# Fitting a minibinder to a DUF1033 family protein

How does a small protein grip a surface that is both greasy and charged? This site, on a DUF1033 family protein from an unclassified Sporosarcina, posed that problem: aromatic rings lay among acidic side chains, alongside a cysteine- and glycine-bearing loop and some basic residues. Every structure and binding outcome here came from computation, and none was measured.

The target sequence: MYEVVYMKADFEPWWMFEEWREYSVTSKTFTDSQSMQEHLQQLIEEMLPQFDYYEHRKGCFHAFWSDSEKHYCEGCEGDSQIYHGIIVLFNDRPNLS

The starting binder, 83 residues long: QNDKAAFLAFYATLKPGAQKLALKVVGSIKQIRKLREKIAKTSDGAEKAELERKLEKSQRINRRATIMLLVALSGDDDFIPVN

A model of the two together, with the target as the first chain:
Amino acid sequence: MYEVVYMKADFEPWWMFEEWREYSVTSKTFTDSQSMQEHLQQLIEEMLPQFDYYEHRKGCFHAFWSDSEKHYCEGCEGDSQIYHGIIVLFNDRPNLS
Amino acid sequence: QNDKAAFLAFYATLKPGAQKLALKVVGSIKQIRKLREKIAKTSDGAEKAELERKLEKSQRINRRATIMLLVALSGDDDFIPVN
């Protein structure tokens, strides 16, 4: 079972801190790798022109951000960089390539 | 003081990305201290509960920023979780 999670947080998706699912915005599941990869590719292509920066790790963590998108962090008395992240999971674990 | 001077010396050795993380660690520590002081002075149950929620949030931010800073200091450009 594959899952593609879109999330927004003040940390990149590859950290997967214990509470990371609290930052999930959308999630979609697939039974086969081909359908998952087609959805992932489409999502990446849609997001690339919207942001100034893109970084990915191991084919399963994707981060998009722009310097202009920061939110005030009351809990840390300053601005925090906002990251739009994609995590690809296989059976609830990172789908490492 | 000695703590401030030590921090500034350490801070000056960091790359810009790590400097931002260090400021987040310091900022969350200041908020934690401020909230603990307010909680100690608060007797109203609803107000105290709200302050405790804010405290937990700052503690999570501090913990995450501390981890991210430590990894940045280690030079691990390809960090990913294990399991």
């Amino acid at each position: 079972m594959y899952e593609v999670v879109y999330m927004k947080a003040d940390f990149e998706p590859w950290w997967m801190f214990e509470e990371w699912r609290e930052y999930s915005v959308t999630s979609k599941t697939f039974t086969d790798s081909q359908s998952m990869q087609e959805h992932l590719q489409q999502l990446i292509e849609e997001m690339l022109p919207q942001f100034d920066y893109y970084e990915h790790r191991k084919g399963c963590f994707h981060a998009f951000w722009s310097d202009s998108e920061k939110h005030y962090c009351e809990g840390c008395e300053g601005d925090s960089q906002i990251y739009h992240g994609i995590i690809v999971l296989f059976n609830d674990r990172p789908n490492l390539s | 003081q000695n703590d401030k001077a030590a921090f500034l010396a350490f801070y000056a050795t960091l790359k810009p990305g790590a400097q931002k993380l260090a400021l987040k660690v310091v900022g969350s520590i200041k908020q934690i201290r401020k909230l603990r002081e307010k909680i100690a002075k608060t007797s109203d149950g609803a107000e105290k509960a709200e302050l405790e929620r804010k405290l937990e949030k700052s503690q999570r931010i501090n913990r995450r920023a501390t981890i991210m800073l430590l990894v940045a200091l280690s030079g691990d450009d390809d960090f990913i979780p294990v399991n």

The binder met the target with its second helix, third helix and tail loop. Each round made a pair of substitutions in the running best and was compared with it.

## Round 1: K30R and Q31V

K30R and Q31V, both in helix 2, were predicted to strengthen binding. The lysine had only grazed target E77, whereas arginine formed a salt bridge with it. Valine kept the glutamine's contact with target G75 and added C76 and E77, so a compact nonpolar group may suit that stretch. Either change could have been responsible, and both were carried forward.

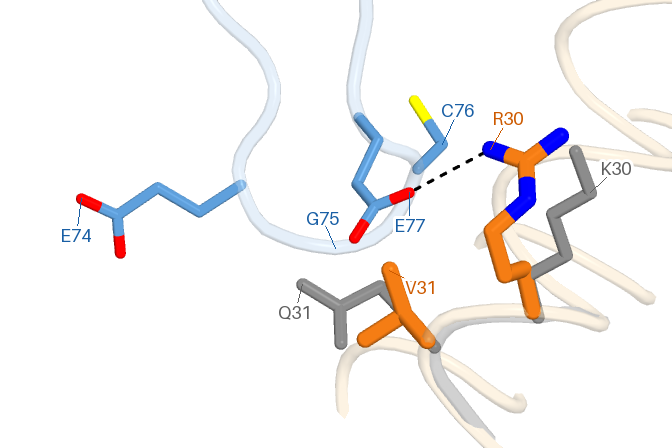
Q31V and K30R beside target E74, G75, C76 and E77, with old side chains gray, new ones orange and target residues blue. Each close-up shows one of several predicted models, with close polar atoms joined by dashes; the description keeps to bonds found in a majority of the models.

## Round 2: I61E and I67F

I61E with I67F, in helix 3, left predicted binding about the same. Isoleucine 61 had rested against target C73, G75 and C76; glutamate kept only C73 and brought negative charge near target D10. Phenylalanine 67 added target W15 to the existing F17 contact. A gain may have offset a loss, and neither was kept.

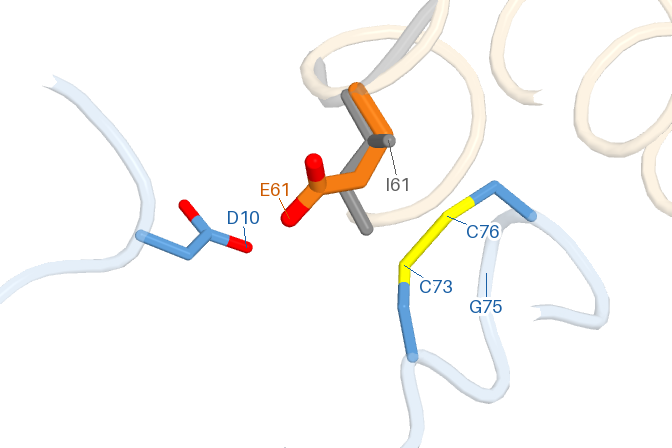
I61E with target D10, C73, G75 and C76.

## Round 3: I61R and I80V

The combination of I61R and the tail substitution I80V was computed to be unfavorable. Arginine 61 formed a salt bridge with target D10 but gave up C76, while binder K24 lost its hold on both. The arginine may have displaced an existing partner. Valine 80 retained target K58 and F61 and added R57.

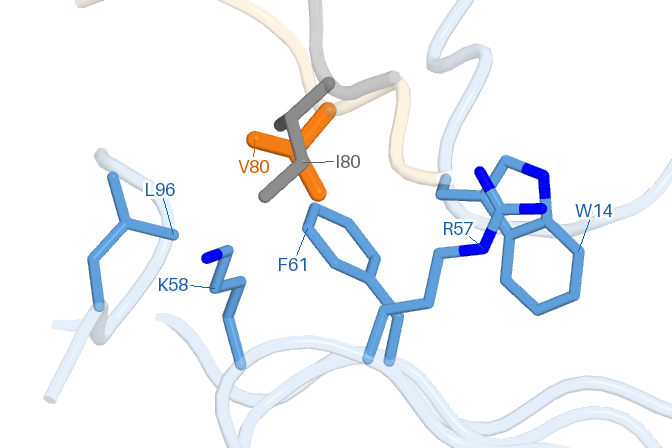
I80V with target W14, R57, K58, F61 and L96.

## Round 4: K24L and K34G

K24L and K34G, in helix 2, were predicted to weaken binding greatly. Lysine 24 had bridged to target D10, hydrogen-bonded to S80 and lain against C76; leucine preserved only the C76 contact. Glycine 34 abandoned a salt bridge to target E77 and could also have loosened the helix.

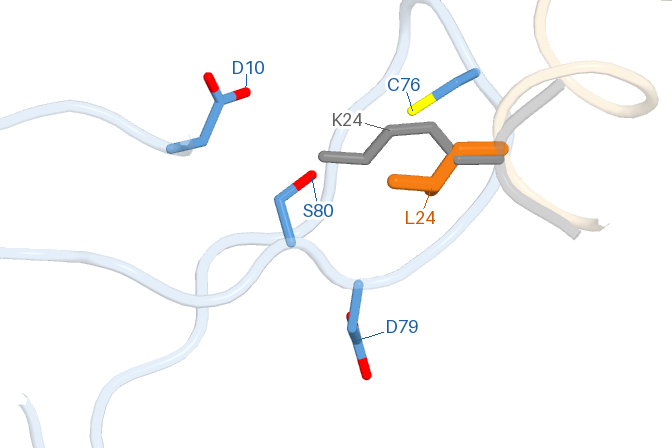
K24L with target D10, C76, D79 and S80.

## Round 5: R64N and F79V

Predicted binding hardly moved with R64N and F79V. In helix 3, asparagine traded the arginine's salt bridge with target E19 for a hydrogen bond, keeping F17 but losing F11 and Y23. In the tail, valine lost the phenylalanine's contact with target W15 and its backbone hydrogen bond to R57. The contacts did not explain why this cost so little, and the running best stood.

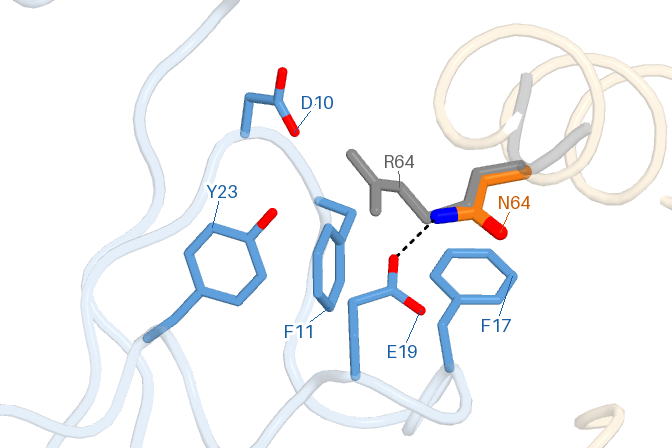
R64N with target D10, F11, F17, E19 and Y23.

## Round 6: S43T and P81G

S43T together with P81G was computed to be favorable. Binder position 43, in a loop, had no lasting target contact in either form. In the tail, proline had leaned on target W14 and W15; glycine instead made a backbone-to-backbone hydrogen bond with W14, and binder I80 also reached that tryptophan. Glycine offers flexibility and the amide hydrogen that proline lacks, a plausible though unisolated explanation. Both substitutions joined the running best.

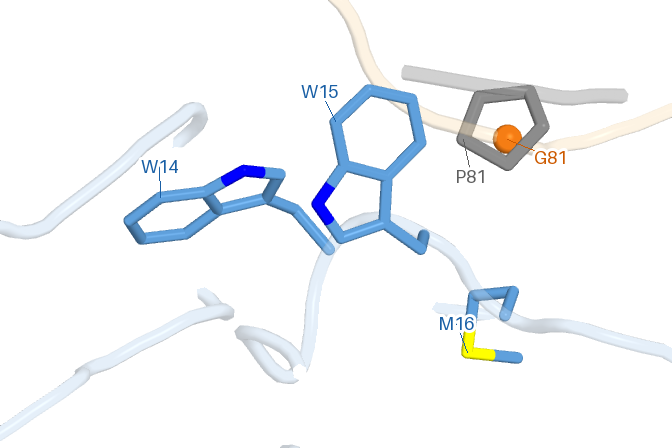
P81G with target W14, W15 and M16.

## Round 7: R60I and R63K

R60I and R63K, in helix 3, made no appreciable difference to predicted binding and were set aside. Isoleucine dropped the arginine's salt bridges to target E19 and E22, and lysine lost a faint touch on F17. Those bridges perhaps earned little because water competes well for charged groups.

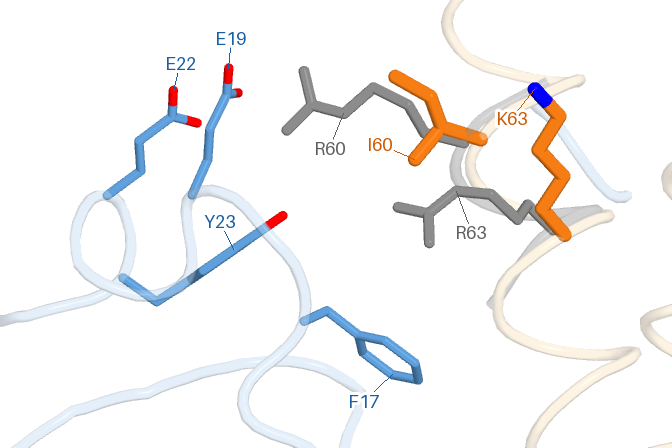
R60I and R63K with target F17, E19, E22 and Y23.

## Round 8: K34S and V82A

The pair K34S and V82A was computed to be roughly neutral and was not adopted. Serine gave up the bridge to target E77, and alanine, in the tail, left target P94. Since the bridge seemed expendable, round 4's penalty more likely came from K24L or from glycine in the helix.

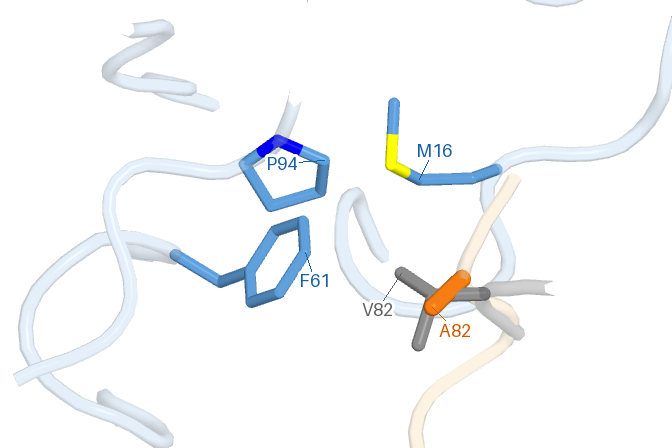
V82A with target M16, F61 and P94.

## Round 9: S58A and V71A

Binding was predicted to weaken with S58A and V71A, both in helix 3. Serine had hydrogen-bonded to the backbone of target G75, which alanine, lacking a hydroxyl, merely brushed. Alanine 71 still met target W15, with a smaller side chain. The tail also lost binder F79's hydrogen bond to target R57 and binder I80's contact with W14, so the cost could have been spread around.

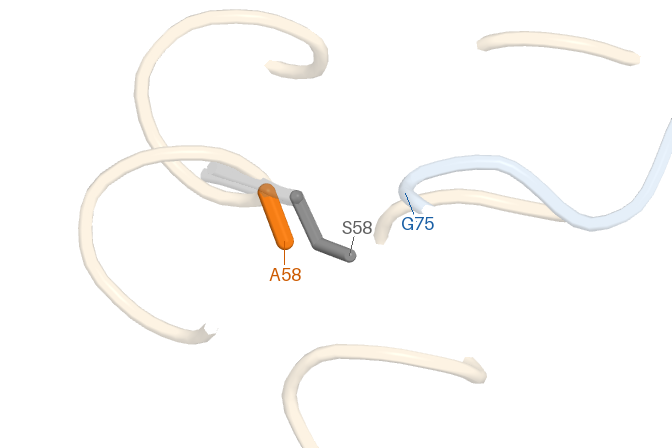
S58A with target G75.

## Round 10: R30L and I80V

R30L with I80V left predicted binding essentially unchanged, so the running best stayed. Leucine surrendered the bridge to target E77, while valine kept target W14, K58 and F61 and added R57. By inference, Q31V was the likelier contributor in round 1, and I61R the likelier liability in round 3.

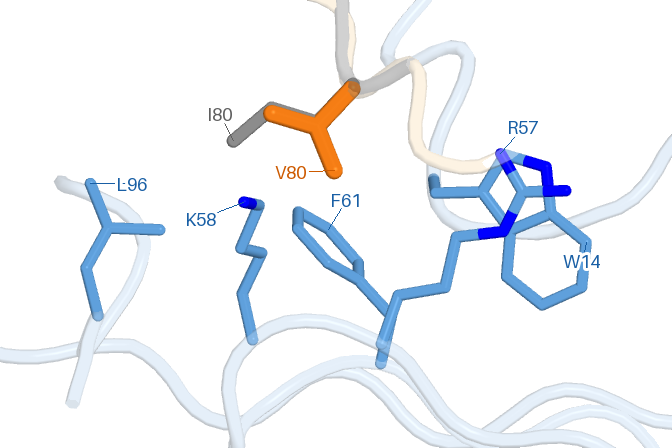
I80V with target W14, R57, K58, F61 and L96.

## Round 11: R63Y and M68F

R63Y and M68F, in helix 3, were computed to be strongly unfavorable. Tyrosine made no lasting contact where arginine had skimmed target F17. Phenylalanine met the same target rings as methionine: F11, W15 and F17. Nearby, however, binder R60 lost its bridge to target E22, and binder R64 lost F11 and its E19 bridge. A rigid ring may have fitted poorly where flexible methionine could adapt.

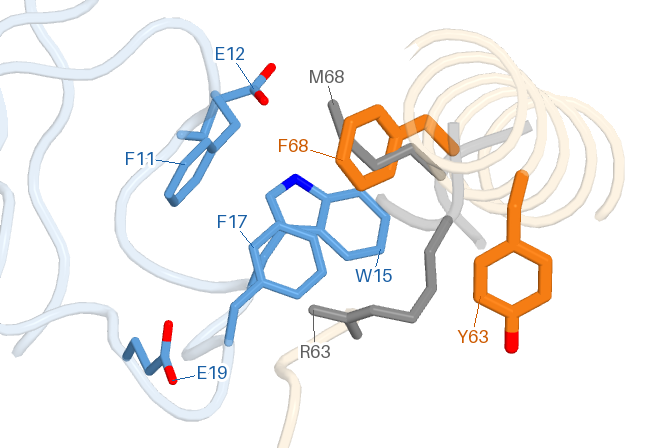
M68F and R63Y with target F11, E12, W15, F17 and E19.

## Round 12: V71I and I80M

Together, V71I and I80M were predicted to weaken binding. Isoleucine 71 still touched target W15. Methionine 80 kept target K58 and F61 and reached P94 and L96, but let go of W14. Extra length at either position may have disturbed the fit around the tryptophans.

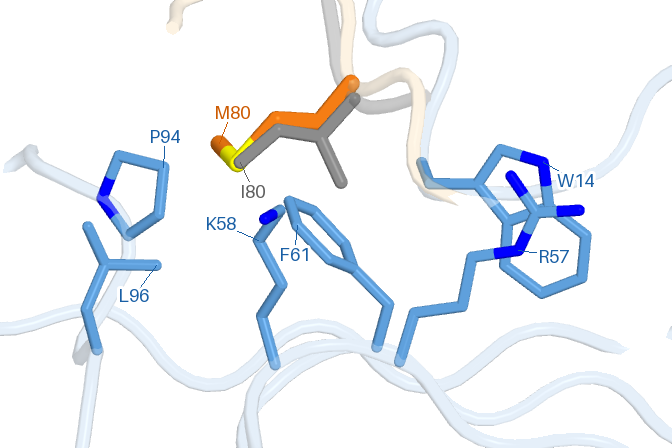
I80M with target W14, R57, K58, F61, P94 and L96.

## Round 13: R64I and M68I

R64I paired with M68I was computed to be unfavorable. Isoleucine 64 held target F11 and F17 but could not bridge to E19. Isoleucine 68 kept target W15 and F17 but lost F11. Because position 64 had tolerated asparagine, suspicion fell more on replacing methionine with a shorter, branched side chain.

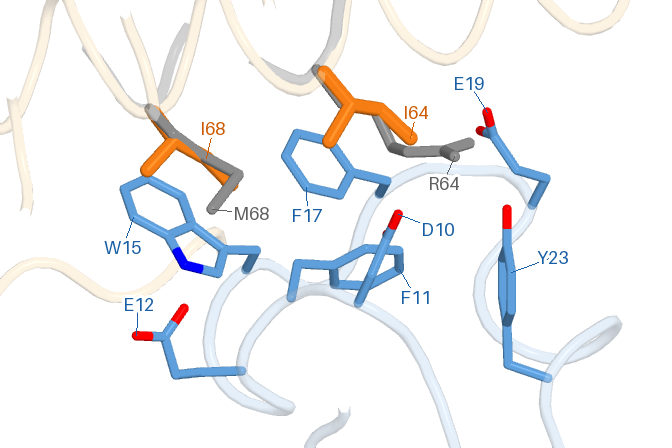
R64I and M68I with target D10, F11, E12, W15, F17, E19 and Y23.

## Round 14: R60N and D78N

With R60N and D78N, predicted binding stayed about level, and neither was retained. Asparagine 60 lost the bridges to target E19 and E22, and asparagine 78, in the tail, lost the aspartate's bridge to target K58. Only glancing contacts remained, suggesting that these charge pairs contributed little.

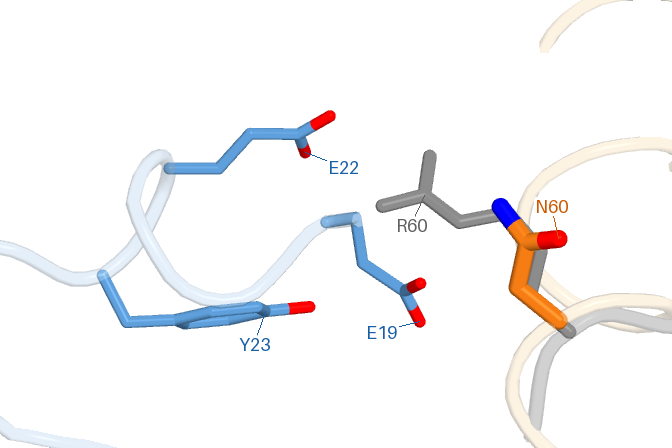
R60N with target E19, E22 and Y23.

## Round 15: K24Q and I80G

K24Q and I80G were predicted to weaken binding. Neutral glutamine lost the bridge to target D10 and only skirted C76, D79 and S80, although binder R64 picked up D10. Glycine left no side chain to lie against target W14, K58 and F61. Either loss could have accounted for the result.

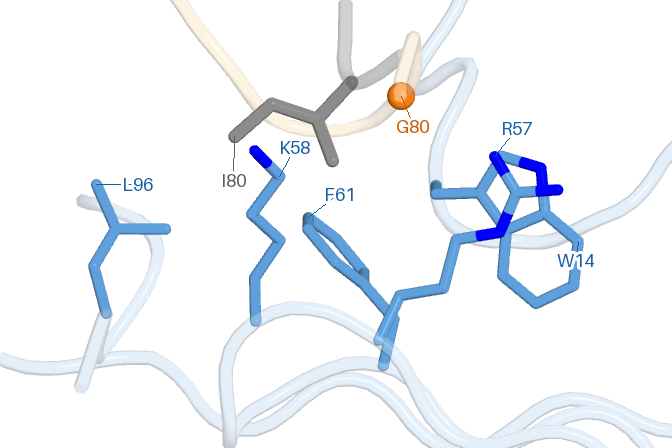
I80G with target W14, R57, K58, F61 and L96.

## Round 16: V31A and I80D

The computed effect of V31A with I80D was unfavorable. Alanine kept target G75 and E77 but lost C76. Aspartate stayed near target W14, left F61 and formed a salt bridge with K58, while binder D78 lost its own bridge to that lysine. Nonpolar contact was seemingly sacrificed just to swap charge partners.

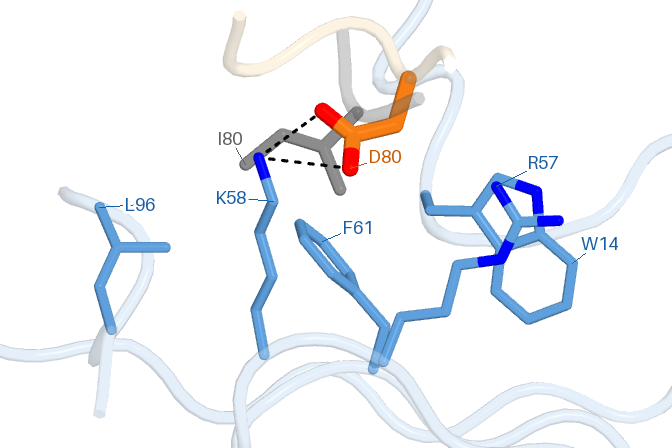
I80D with target W14, R57, K58, F61 and L96.

## Round 17: R60M and D77V

R60M and D77V had little effect on predicted binding and were not kept. Methionine lost the bridges to target E19 and E22 and just grazed Y23. In the tail, valine preserved the aspartate's hydrogen bond to target R57, understandably, since it came from the binder's backbone.

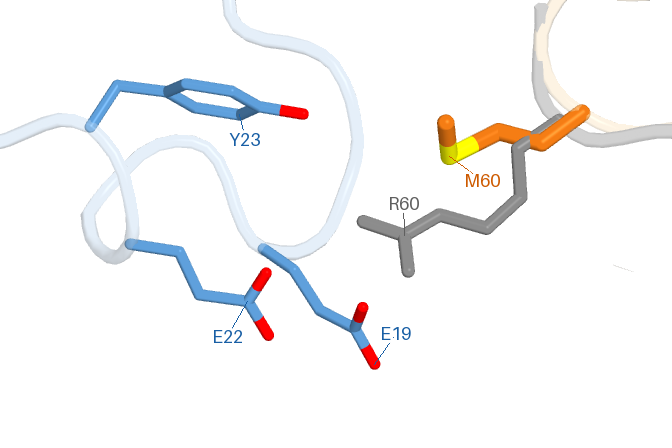
R60M with target E19, E22 and Y23.

## What this target wants

The best design overall emerged from round 6 and carried K30R, Q31V, S43T and P81G. It was predicted to bind far more strongly than the start, with a confidently modelled interface.

Its sequence: QNDKAAFLAFYATLKPGAQKLALKVVGSIRVIRKLREKIAKTTDGAEKAELERKLEKSQRINRRATIMLLVALSGDDDFIGVN

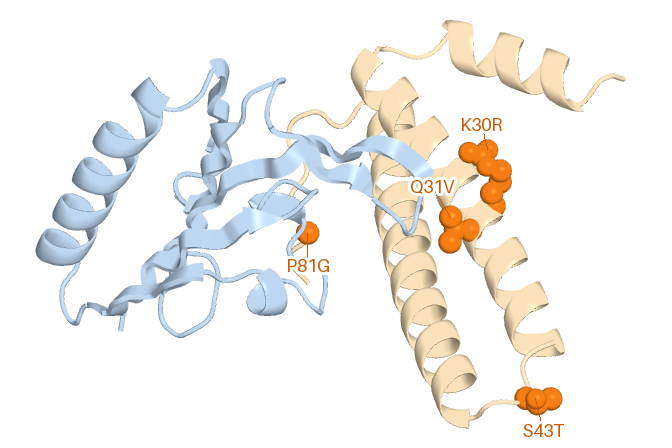
The whole final complex, with the target pale blue, the binder pale orange and side chains that differ from the start as orange spheres.

Because substitutions came in pairs, advice on single positions remains inference. Along the target's cysteine-bearing loop, the predictions favored lysine at binder position 24, engaging target D10, C76 and S80, compact valine at 31, and a hydroxyl at 58 for the backbone of target G75. Binder I61 was never improved upon.

Against the target's aromatic rings, they favored flexible methionine at binder position 68 and valine at 71. In the tail, they favored a branched nonpolar residue at 80, isoleucine or valine, against target W14, K58 and F61, followed by glycine at 81 to bond with the backbone of W14.

Salt bridges from binder positions 30, 34, 60 and 78 looked individually dispensable. The predictions argued against removing the charge at binder position 24, placing a competing arginine at 61, putting rigid or branched side chains at 68, and using glycine, aspartate or methionine at 80.